The target was an acyl carrier protein from an unclassified Roseateles, with this sequence: MSTTTTEISQTLKTCLSGLAQGGAEVDLVNEDTNLFDVGIDSMNMTELVLRIEERFGLMLMPEELSADLFTRYGRLVDFVQRKLTHE

The starting antibody Fv, numbered sequentially along each chain, was: VH: QVQLQESGPGLVKPSETLSLTCTVSGYSISSGGNWGWIRQPPGKGLEWIGSIYNNWFPIYNPSLKTRVTISVDTSKNQFSLKLSSVTAADTAVYYCARIYDYYDSDSGSGSVAFDIWGQGTMVTVSS VL: QSALTQPPSASGSPGQSVTISCTGTSSDIGRYNSVSWYQQHPGKAPKLMIYEVSKRPSGVPDRFSGSKSGNTASLTVSGLQAEDEADYYCSSYLSISNHVFGGGTKLTVL

In silico complex, binder last:
Amino acid sequence: MSTTTTEISQTLKTCLSGLAQGGAEVDLVNEDTNLFDVGIDSMNMTELVLRIEERFGLMLMPEELSADLFTRYGRLVDFVQRKLTHE
Amino acid sequence: QVQLQESGPGLVKPSETLSLTCTVSGYSISSGGNWGWIRQPPGKGLEWIGSIYNNWFPIYNPSLKTRVTISVDTSKNQFSLKLSSVTAADTAVYYCARIYDYYDSDSGSGSVAFDIWGQGTMVTVSS
Amino acid sequence: QSALTQPPSASGSPGQSVTISCTGTSSDIGRYNSVSWYQQHPGKAPKLMIYEVSKRPSGVPDRFSGSKSGNTASLTVSGLQAEDEADYYCSSYLSISNHVFGGGTKLTVL
């Protein structure tokens, strides 16, 4: 059964918690937010991906992990939704 | 033919940072790629240290992650390993490798393997 | 550190077959097909022999074969030759942060 986009986004925001530099608020993240612009560097993106794998119970593949996935938050939500329909 | 070659100091003092470079020849890494570091203590087995996927996204073995940095320099056609705060337990042969991945979107399954390896470089941690 | 169990040694005579096992769990080898095998001669780098459980890279002879059953992957070397004497490692990709090797098997050709 599919998880709603709202539930996915809420879980992703918990994954983002504490990773943004400069105190950017996770609650202000919206569909068009570029995660690099809220101060998440490559080290914190690594932690974000690890949290996503853990929280959603996913196996992520190297070819799925591109910087482009993180330049628009809505794309990340859509990606997780697609992965969950195959798990 | 794609070839990988490790370079760096063979001797590192305890508490210092081990720094290695892998030079890629026969392929321009600016075109993309997945790259890994693996080590082997003398007489022991292989241990994955970490990888850098798509020239950008580093992932590290959890047992080492607080001490490891992997990065890419596309202008030099290289990727690198830094391992901080070394001890004698970090003495090993260090290999760089190219990562091959296969993914079937229909089944949601895939496979990852190290298909090209460097020849390895011995790093000794000693006073 | 290693979640994959291999016998420490195996042996066979020239021309015979030897099978090396790699045992994981139902949540790794039993669930996924991301098993690879590497051959390593003394003083040399590992060489990929098998990926995706049973596929051979170009240039690997077909006397090297891989399979899995349940939670155990197997490498079979048939028509054993002297140059097959080496260490053999299995490996599995379980998640982005969990890429493990077995402890290795020393294959001796008698």
């Amino acid at each position: 059964m599919s998880t709603t986009t709202t539930e996915i986004s809420q879980t992703l925001k918990t994954c983002l918690s504490g990773l943004a530099q400069g105190g950017a608020e996770v609650d202000l993240v919206n569909e068009d937010t570029n995660l690099f612009d809220v101060g998440i560097d490559s080290m914190n993106m690594t932690e974000l991906v690890l949290r996503i794998e853990e929280r959603f119970g996913l196996m992520l593949m190297p070819e799925e992990l591109s910087a482009d996935l993180f330049t628009r938050y809505g794309r990340l939500v859509d990606f997780v939704q697609r992965k969950l329909t195959h798990e | 033919q794609v070839q990988l070659q490790e370079s760096g100091p063979g001797l590192v003092k305890p508490s210092e940072t081990l720094s290695l470079t892998c030079t890629v020849s026969g392929y321009s890494i600016s075109s993309g790629g997945n790259w890994g570091w693996i080590r082997q203590p003398p007489g022991k087995g292989l241990e994955w240290i970490g990888s850098i996927y798509n020239n950008w996204f580093p992932i590290y073995n959890p047992s080492l992650k607080t001490r490891v940095t992997i990065s890419v320099d596309t202008s030099k056609n290289q990727f690198s390993l830094k391992l901080s705060s070394v001890t004698a337990a970090d003495t090993a042969v260090y290999y760089c490798a190219r990562i091959y991945d296969y993914y079937d979107s229909d089944s949601g399954s895939g496979s990852v393997a190290f298909d090209i390896w460097g020849q390895g470089t011995m790093v000794t941690v000693s006073s | 550190q290693s979640a994959l169990t291999q016998p420490p040694s195996a042996s066979g005579s020239p021309g015979q077959s030897v099978t090396i096992s790699c045992t994981g769990t139902s949540s790794d080898i039993g669930r996924y097909n991301s098993v690879s095998w590497y051959q390593q001669h003394p003083g040399k780098a590992p060489k990929l022999m098998i990926y995706e459980v049973s596929k051979r890279p170009s240039g690997v002879p077909d006397r090297f074969s891989g399979s899995k059953s349940g939670n155990t992957a197997s490498l079979t070397v048939s028509g054993l030759q002297a140059e097959d004497e080496a260490d053999y490692y299995c490996s599995s990709y379980l998640s982005i942060s969990n890429h493990v090797f077995g402890g290795g098997t020393k294959l001796t050709v008698l």

Every structure and outcome here came from computational prediction, and binding was never measured.

The first candidate carried H:F57Y and was predicted to be deleterious (H: and L: mark the antibody's heavy and light chains, and target residues have no prefix). In the starting design, which served as the reference, this CDR-H2 phenylalanine lay against M45, T46, V49, L65 and F70. Tyrosine kept only M45 and L65, which suggested that the largely nonpolar patch had little room for an added hydroxyl.

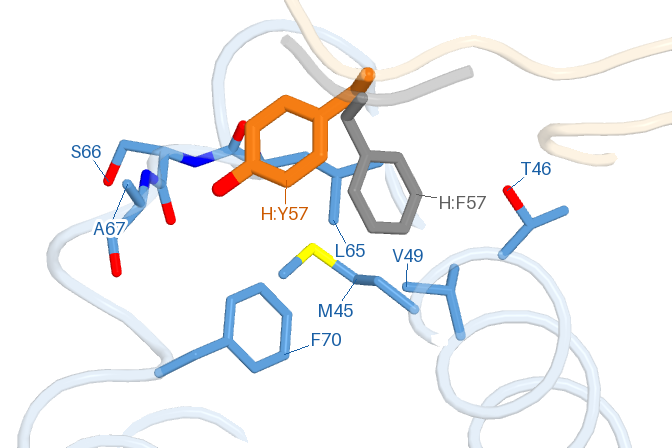
H:F57Y beside M45, T46, V49, L65 and F70, with the old side chain gray, the new one orange and target residues blue. Throughout, dashed lines are the polar contacts of just the one model drawn; the text goes by what most predictions agree on, which may be fewer bonds.

H:D101H, H:G110A and L:L94A together were far inferior by the score. H:D101, in CDR-H3, had touched P62 and hydrogen-bonded to the backbone of E63, despite lying near that residue's like charge. H:G110 and L:L94 had only grazed M61 and M59, respectively. The candidate could not be placed reliably on the target, so no contacts were available to explain the loss.

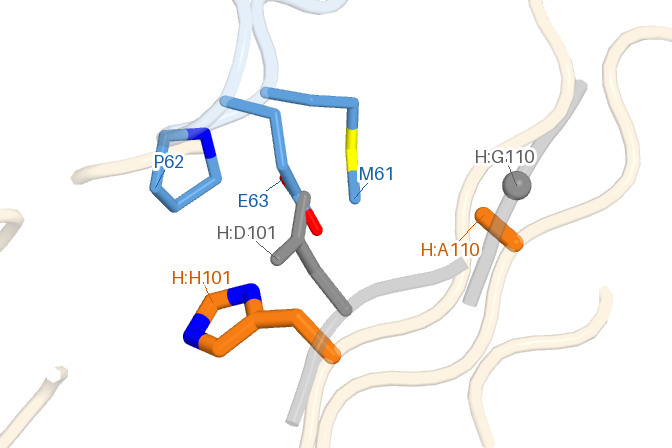
H:D101H and H:G110A with M61, P62 and E63.

Combining H:Y103H, L:Y32N and L:L94D was predicted to be strongly deleterious. H:Y103 had covered M61, E63 and E64 and hydrogen-bonded to E64, while L:Y32 in CDR-L1 had rested on M59. Smaller, more polar residues may have covered the methionines poorly, but the binding mode was too uncertain to confirm this.

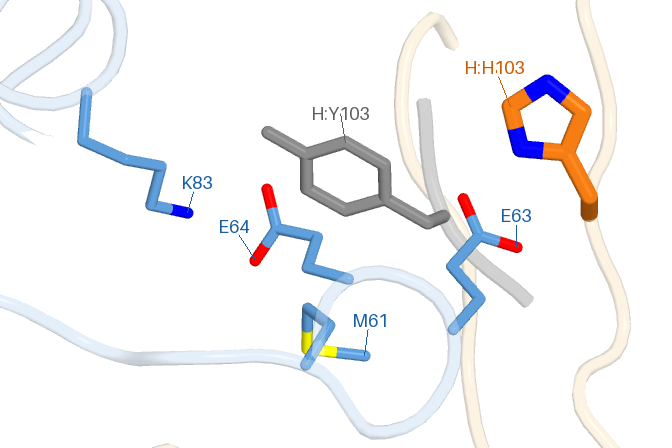
H:Y103H near M61, E63, E64 and K83, with the candidate laid onto the earlier pose.

The next candidate, with H:Y103D, H:D106V and L:Y93H, was far inferior by the score. L:Y93, in CDR-L3, had lain across M59 and M61 and hydrogen-bonded to the L60 backbone, whereas H:D106 had merely brushed H86. No dependable pose emerged. Replacing that tyrosine and bringing an aspartate toward E63 and E64 were both plausible, though inseparable, causes.

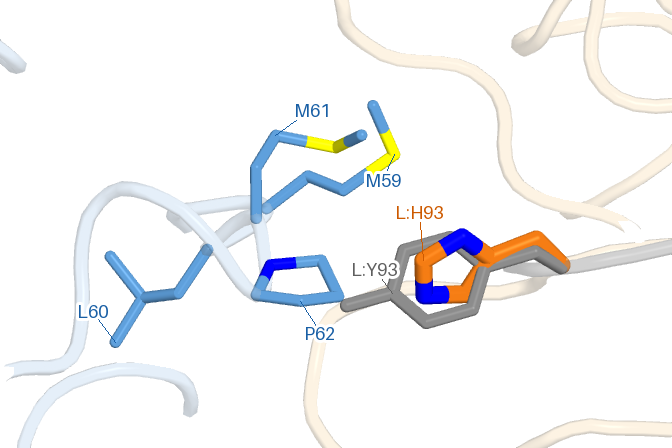
L:Y93H near M59, L60, M61 and P62, with the candidate laid onto the earlier pose.

H:Y53F, L:Y93R and L:S97Y were jointly predicted to be deleterious. The arginine kept M61 and formed a salt bridge with E63, but gave up M59 and the L60 hydrogen bond. L:Y97 took over that bond and met L50 and P62, while H:F53 added E63 to its P62 contact. However, the pose shifted, H:D101 and H:V112 left P62, and H:D101 lost its bond to E63. The new interactions apparently did not repay the loosening of CDR-H3.

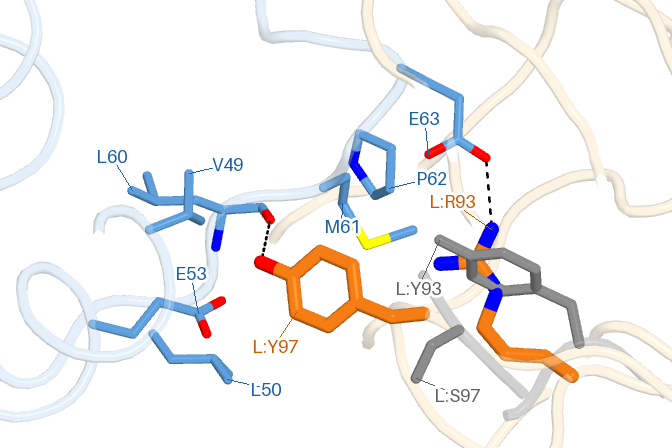
L:Y93R and L:S97Y among L50, L60, M61, P62 and E63, with the old binder laid onto the new pose.

An exchange of aromatics in CDR-H2, H:Y53W with H:W56F and H:F57W, proved inferior by the score. H:W53 stayed on P62. H:W56 had spanned F36, M45 and A67, but phenylalanine there only skimmed S42. Tryptophan at H:57, like tyrosine before it, retained just M45 and L65. H:N54 also lost its hydrogen bonds to the backbone of P62 and L65, so the loop as a whole seemed to fit less well, despite new light-chain contacts with V49 and L50.

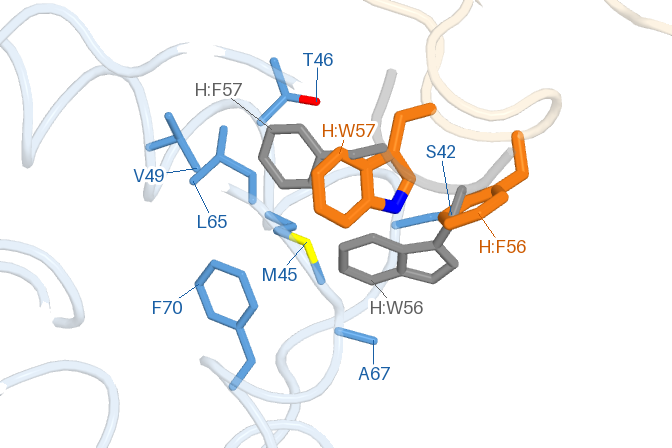
H:F57W and H:W56F with S42, M45, T46, V49, L65, A67 and F70.

L:Y93L alone was predicted to be deleterious. Leucine could offer the methionines a nonpolar surface, but had no hydroxyl for the L60 backbone. That explanation remained tentative, because the modelled complex was unreliable.

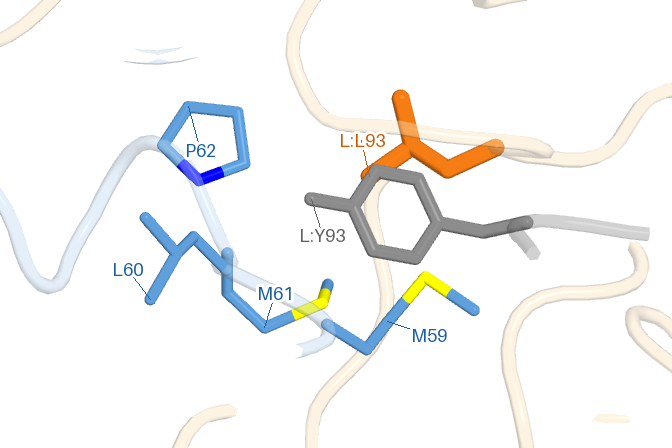
L:Y93L beside M59, L60, M61 and P62.

The single substitution H:D101Y was inferior by the score. Tyrosine removed the negative charge near E63 and still touched that residue, but forfeited the backbone hydrogen bond and the P62 contact. Relief of repulsion was seemingly not enough when a bulky ring displaced those interactions.

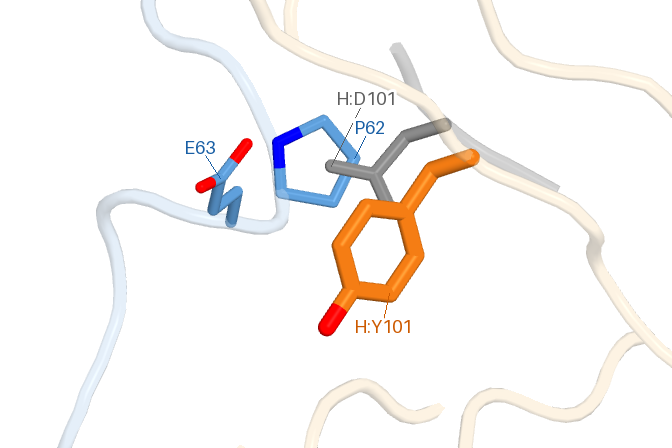
H:D101Y next to P62 and E63.

H:Y102S paired with H:A113Y was predicted to be beneficial, and this candidate became the reference. Neither CDR-H3 position was a substantial contact. H:102 went from brushing M61 to brushing M61 and E63, and H:113 made no persistent contact before or after. Elsewhere, H:W56 gained a contact with S66 and a hydrogen bond to the L65 backbone. The benefit may therefore have been indirect, arising through loop shape, and could not be assigned to either substitution.

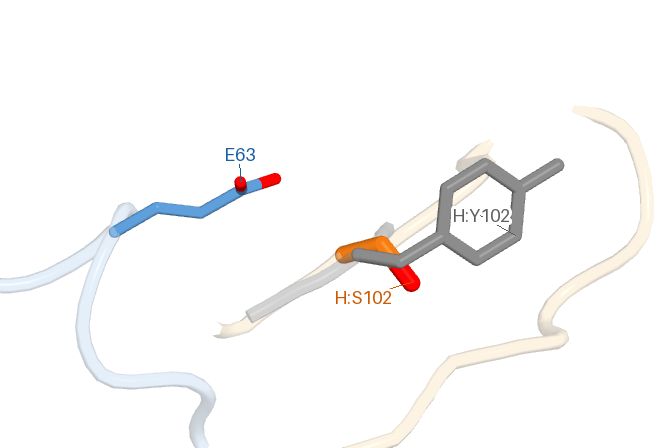
H:Y102S near E63.

On this new background, L:Y93L was predicted to be strongly deleterious. The tyrosine had contacted M59 and P62 and bonded to the L60 backbone, whereas leucine reached only M61. Despite some gains elsewhere, the damage extended to the heavy chain: H:N54 lost its bond to P62, H:W56 its bond to L65, and H:F57 its contact with T46. L:Y93 thus appeared to help seat the whole antibody.

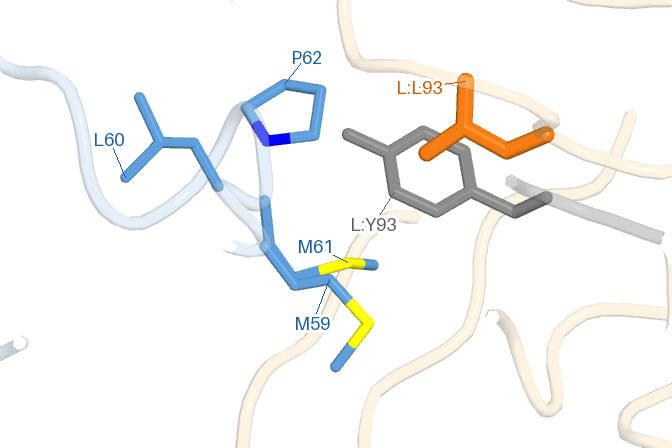
L:Y93L on the new background, with M59, L60, M61 and P62.

A candidate bearing H:S102P and L:Y32D was far inferior by the score. Neither new residue held a lasting contact with the target, although L:R31 met M59 in place of L:Y32. H:D101 lost P62 and its bond to E63, and H:S105 lost a backbone bond to H86. Proline may have distorted CDR-H3, and aspartate was probably a poor partner for methionine, but their effects were not separated.

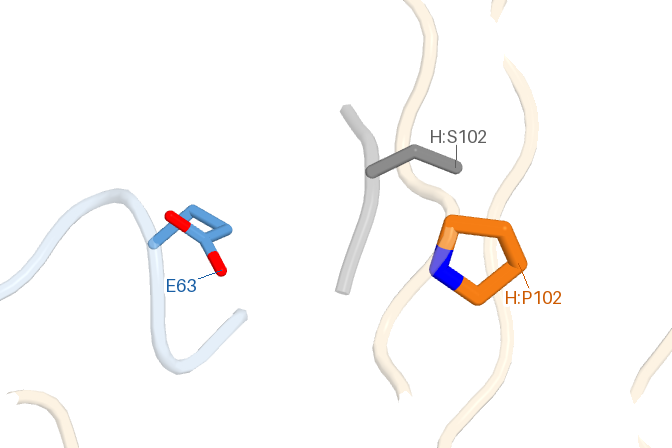
H:S102P near E63.

H:F57L was superior by the score and was carried into the reference. Leucine kept T46, V49 and L65 while releasing M45, and the H:S105 bond to H86 disappeared. Lost contacts did not themselves explain a gain, but comparison was instructive: tyrosine and tryptophan had both kept M45 and abandoned T46 and V49. A compact nonpolar side chain seemed to suit this helical surface best.

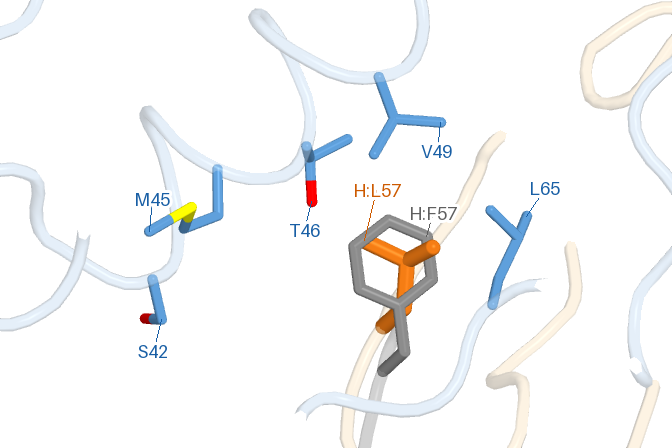
H:F57L with S42, M45, T46, V49 and L65.

H:D101S, H:Y103K and L:S34L, introduced together, were predicted to be beneficial, and all entered the reference. Serine preserved the P62 and E63 contacts and the backbone hydrogen bond without the aspartate's charge. Lysine gave up M61 and a hydrogen bond that the tyrosine had by then formed with K83, but set a positive charge beside E63 and E64, although no salt bridge was seen. L:L34 reached M59, which the serine had not engaged. Better charge complementarity and added nonpolar contact were both reasonable explanations, and neither was tested alone.

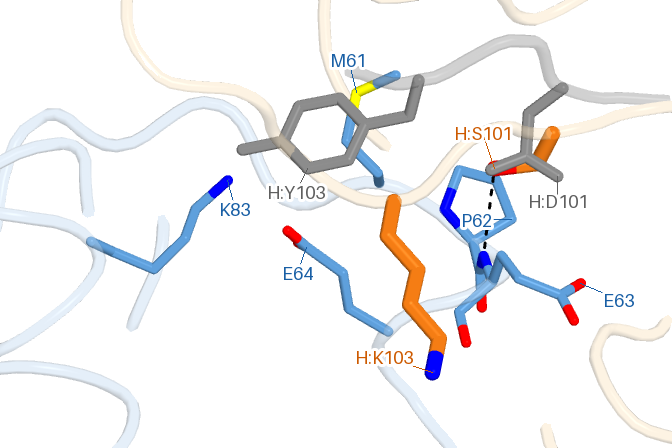
H:D101S and H:Y103K with M61, P62, E63, E64 and K83.

The combination of H:Y53N, H:W56V and H:G110A was far inferior by the score. H:N53 still met P62, and H:A110 pressed more closely on M61 than glycine had. The conspicuous change was at H:56, where tryptophan had covered F36, M45, S66, A67 and F70 and bonded to the L65 backbone. Valine retained only A67. Loss of the indole was the likeliest cause, and new contacts around P62 and E63 did not compensate.

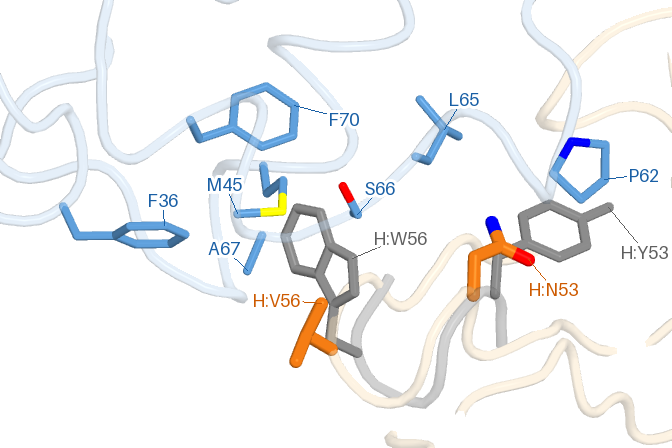
H:W56V and H:Y53N with F36, M45, P62, L65, A67 and F70.

H:N34V with L:Y32L was predicted to be deleterious. In CDR-H1, H:N34 had hydrogen-bonded to E63, and valine traded that bond for contact with P62. Leucine at L:32 failed to hold M59 as tyrosine had. Either loss could have contributed.

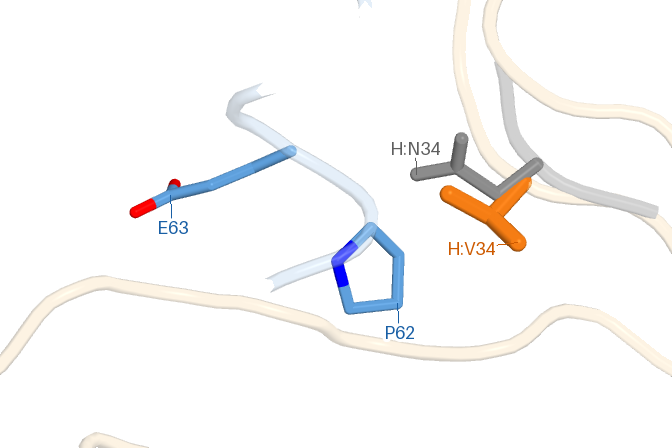
H:N34V beside P62 and E63.

H:N34F on its own was predicted to be neutral, and the reference kept asparagine. The ring lay against P62 and E63 in place of the hydrogen bond, so that bond appeared replaceable by enough surface contact. This hinted that L:Y32L had mattered in the preceding candidate, though valine might simply have been a poorer replacement than phenylalanine.

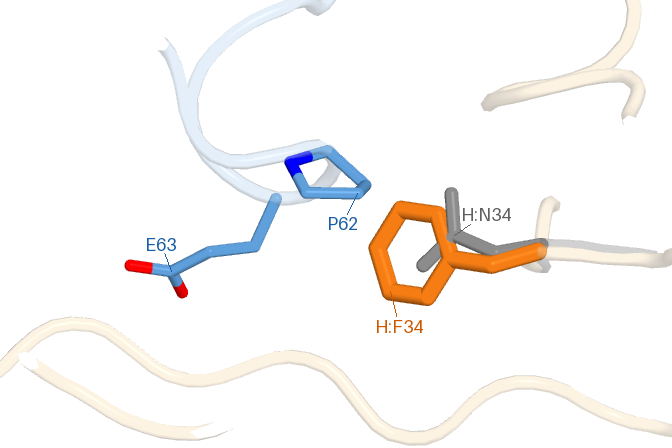
H:N34F beside P62 and E63.

H:L57F, H:S101D and H:D106E were together far inferior by the score. Phenylalanine regained M45, aspartate kept the serine's contacts but restored the like charge near E63, and H:E106 lost the faint contact with H86. H:V112 also left M61. The result agreed with the earlier preference for leucine at H:57 and with a cost for acid at H:101, without isolating either.

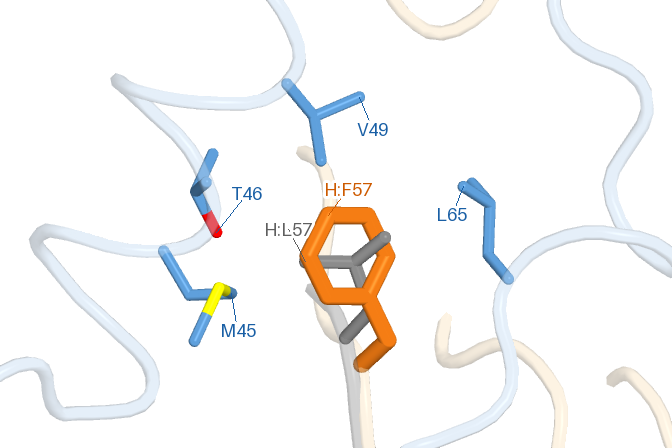
H:L57F with M45, T46, V49 and L65.

The best design overall carried H:F57L, H:D101S, H:Y102S, H:Y103K, H:A113Y and L:S34L. It was far superior to the start by the score, and its interface was predicted with confidence. Its sequence was: VH: QVQLQESGPGLVKPSETLSLTCTVSGYSISSGGNWGWIRQPPGKGLEWIGSIYNNWLPIYNPSLKTRVTISVDTSKNQFSLKLSSVTAADTAVYYCARIYSSKDSDSGSGSVYFDIWGQGTMVTVSS VL: QSALTQPPSASGSPGQSVTISCTGTSSDIGRYNLVSWYQQHPGKAPKLMIYEVSKRPSGVPDRFSGSKSGNTASLTVSGLQAEDEADYYCSSYLSISNHVFGGGTKLTVL

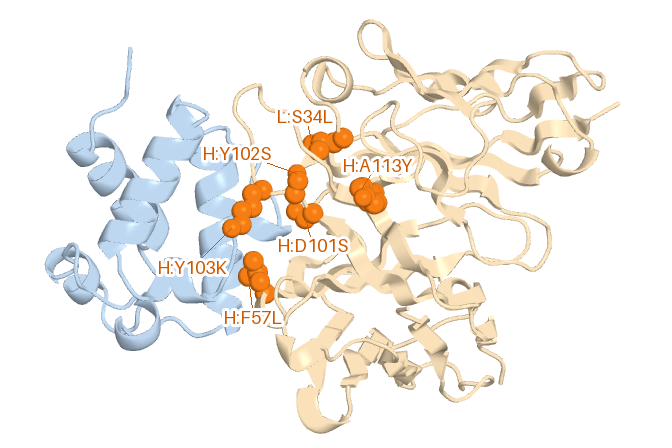
The final complex, with the target pale blue, the binder pale orange and side chains that differ from the start as orange spheres.

On the target's nonpolar patch, the predictions favored tryptophan at H:56, spanning F36, M45, A67 and F70, beside a compact leucine at H:57 for T46, V49 and L65. Candidates with a smaller residue at H:56 or a larger one at H:57 fared worse. Along the target's loop, they favored tyrosine at L:93, combining nonpolar contact with a hydrogen bond to the L60 backbone, with tyrosine at L:32 and leucine at L:34 against M59. The best design also retained H:Y53 and H:V112 on P62, the bonds from H:N54 to the backbone of P62 and L65, and the backbone bonds from H:P58 to T46 and L:I96 to E53.

Near the acidic E63 and E64, the predictions favored a small, neutral hydrogen-bonding residue at H:101 and lysine at H:103, although these were supported only as part of a group, as were serine at H:102 and tyrosine at H:113. H:34 accepted either asparagine or phenylalanine. The features to avoid, by the same predictions, were acidic side chains facing the glutamates, bulk at H:101, loss of the tyrosines at L:32 and L:93, and possibly proline at H:102.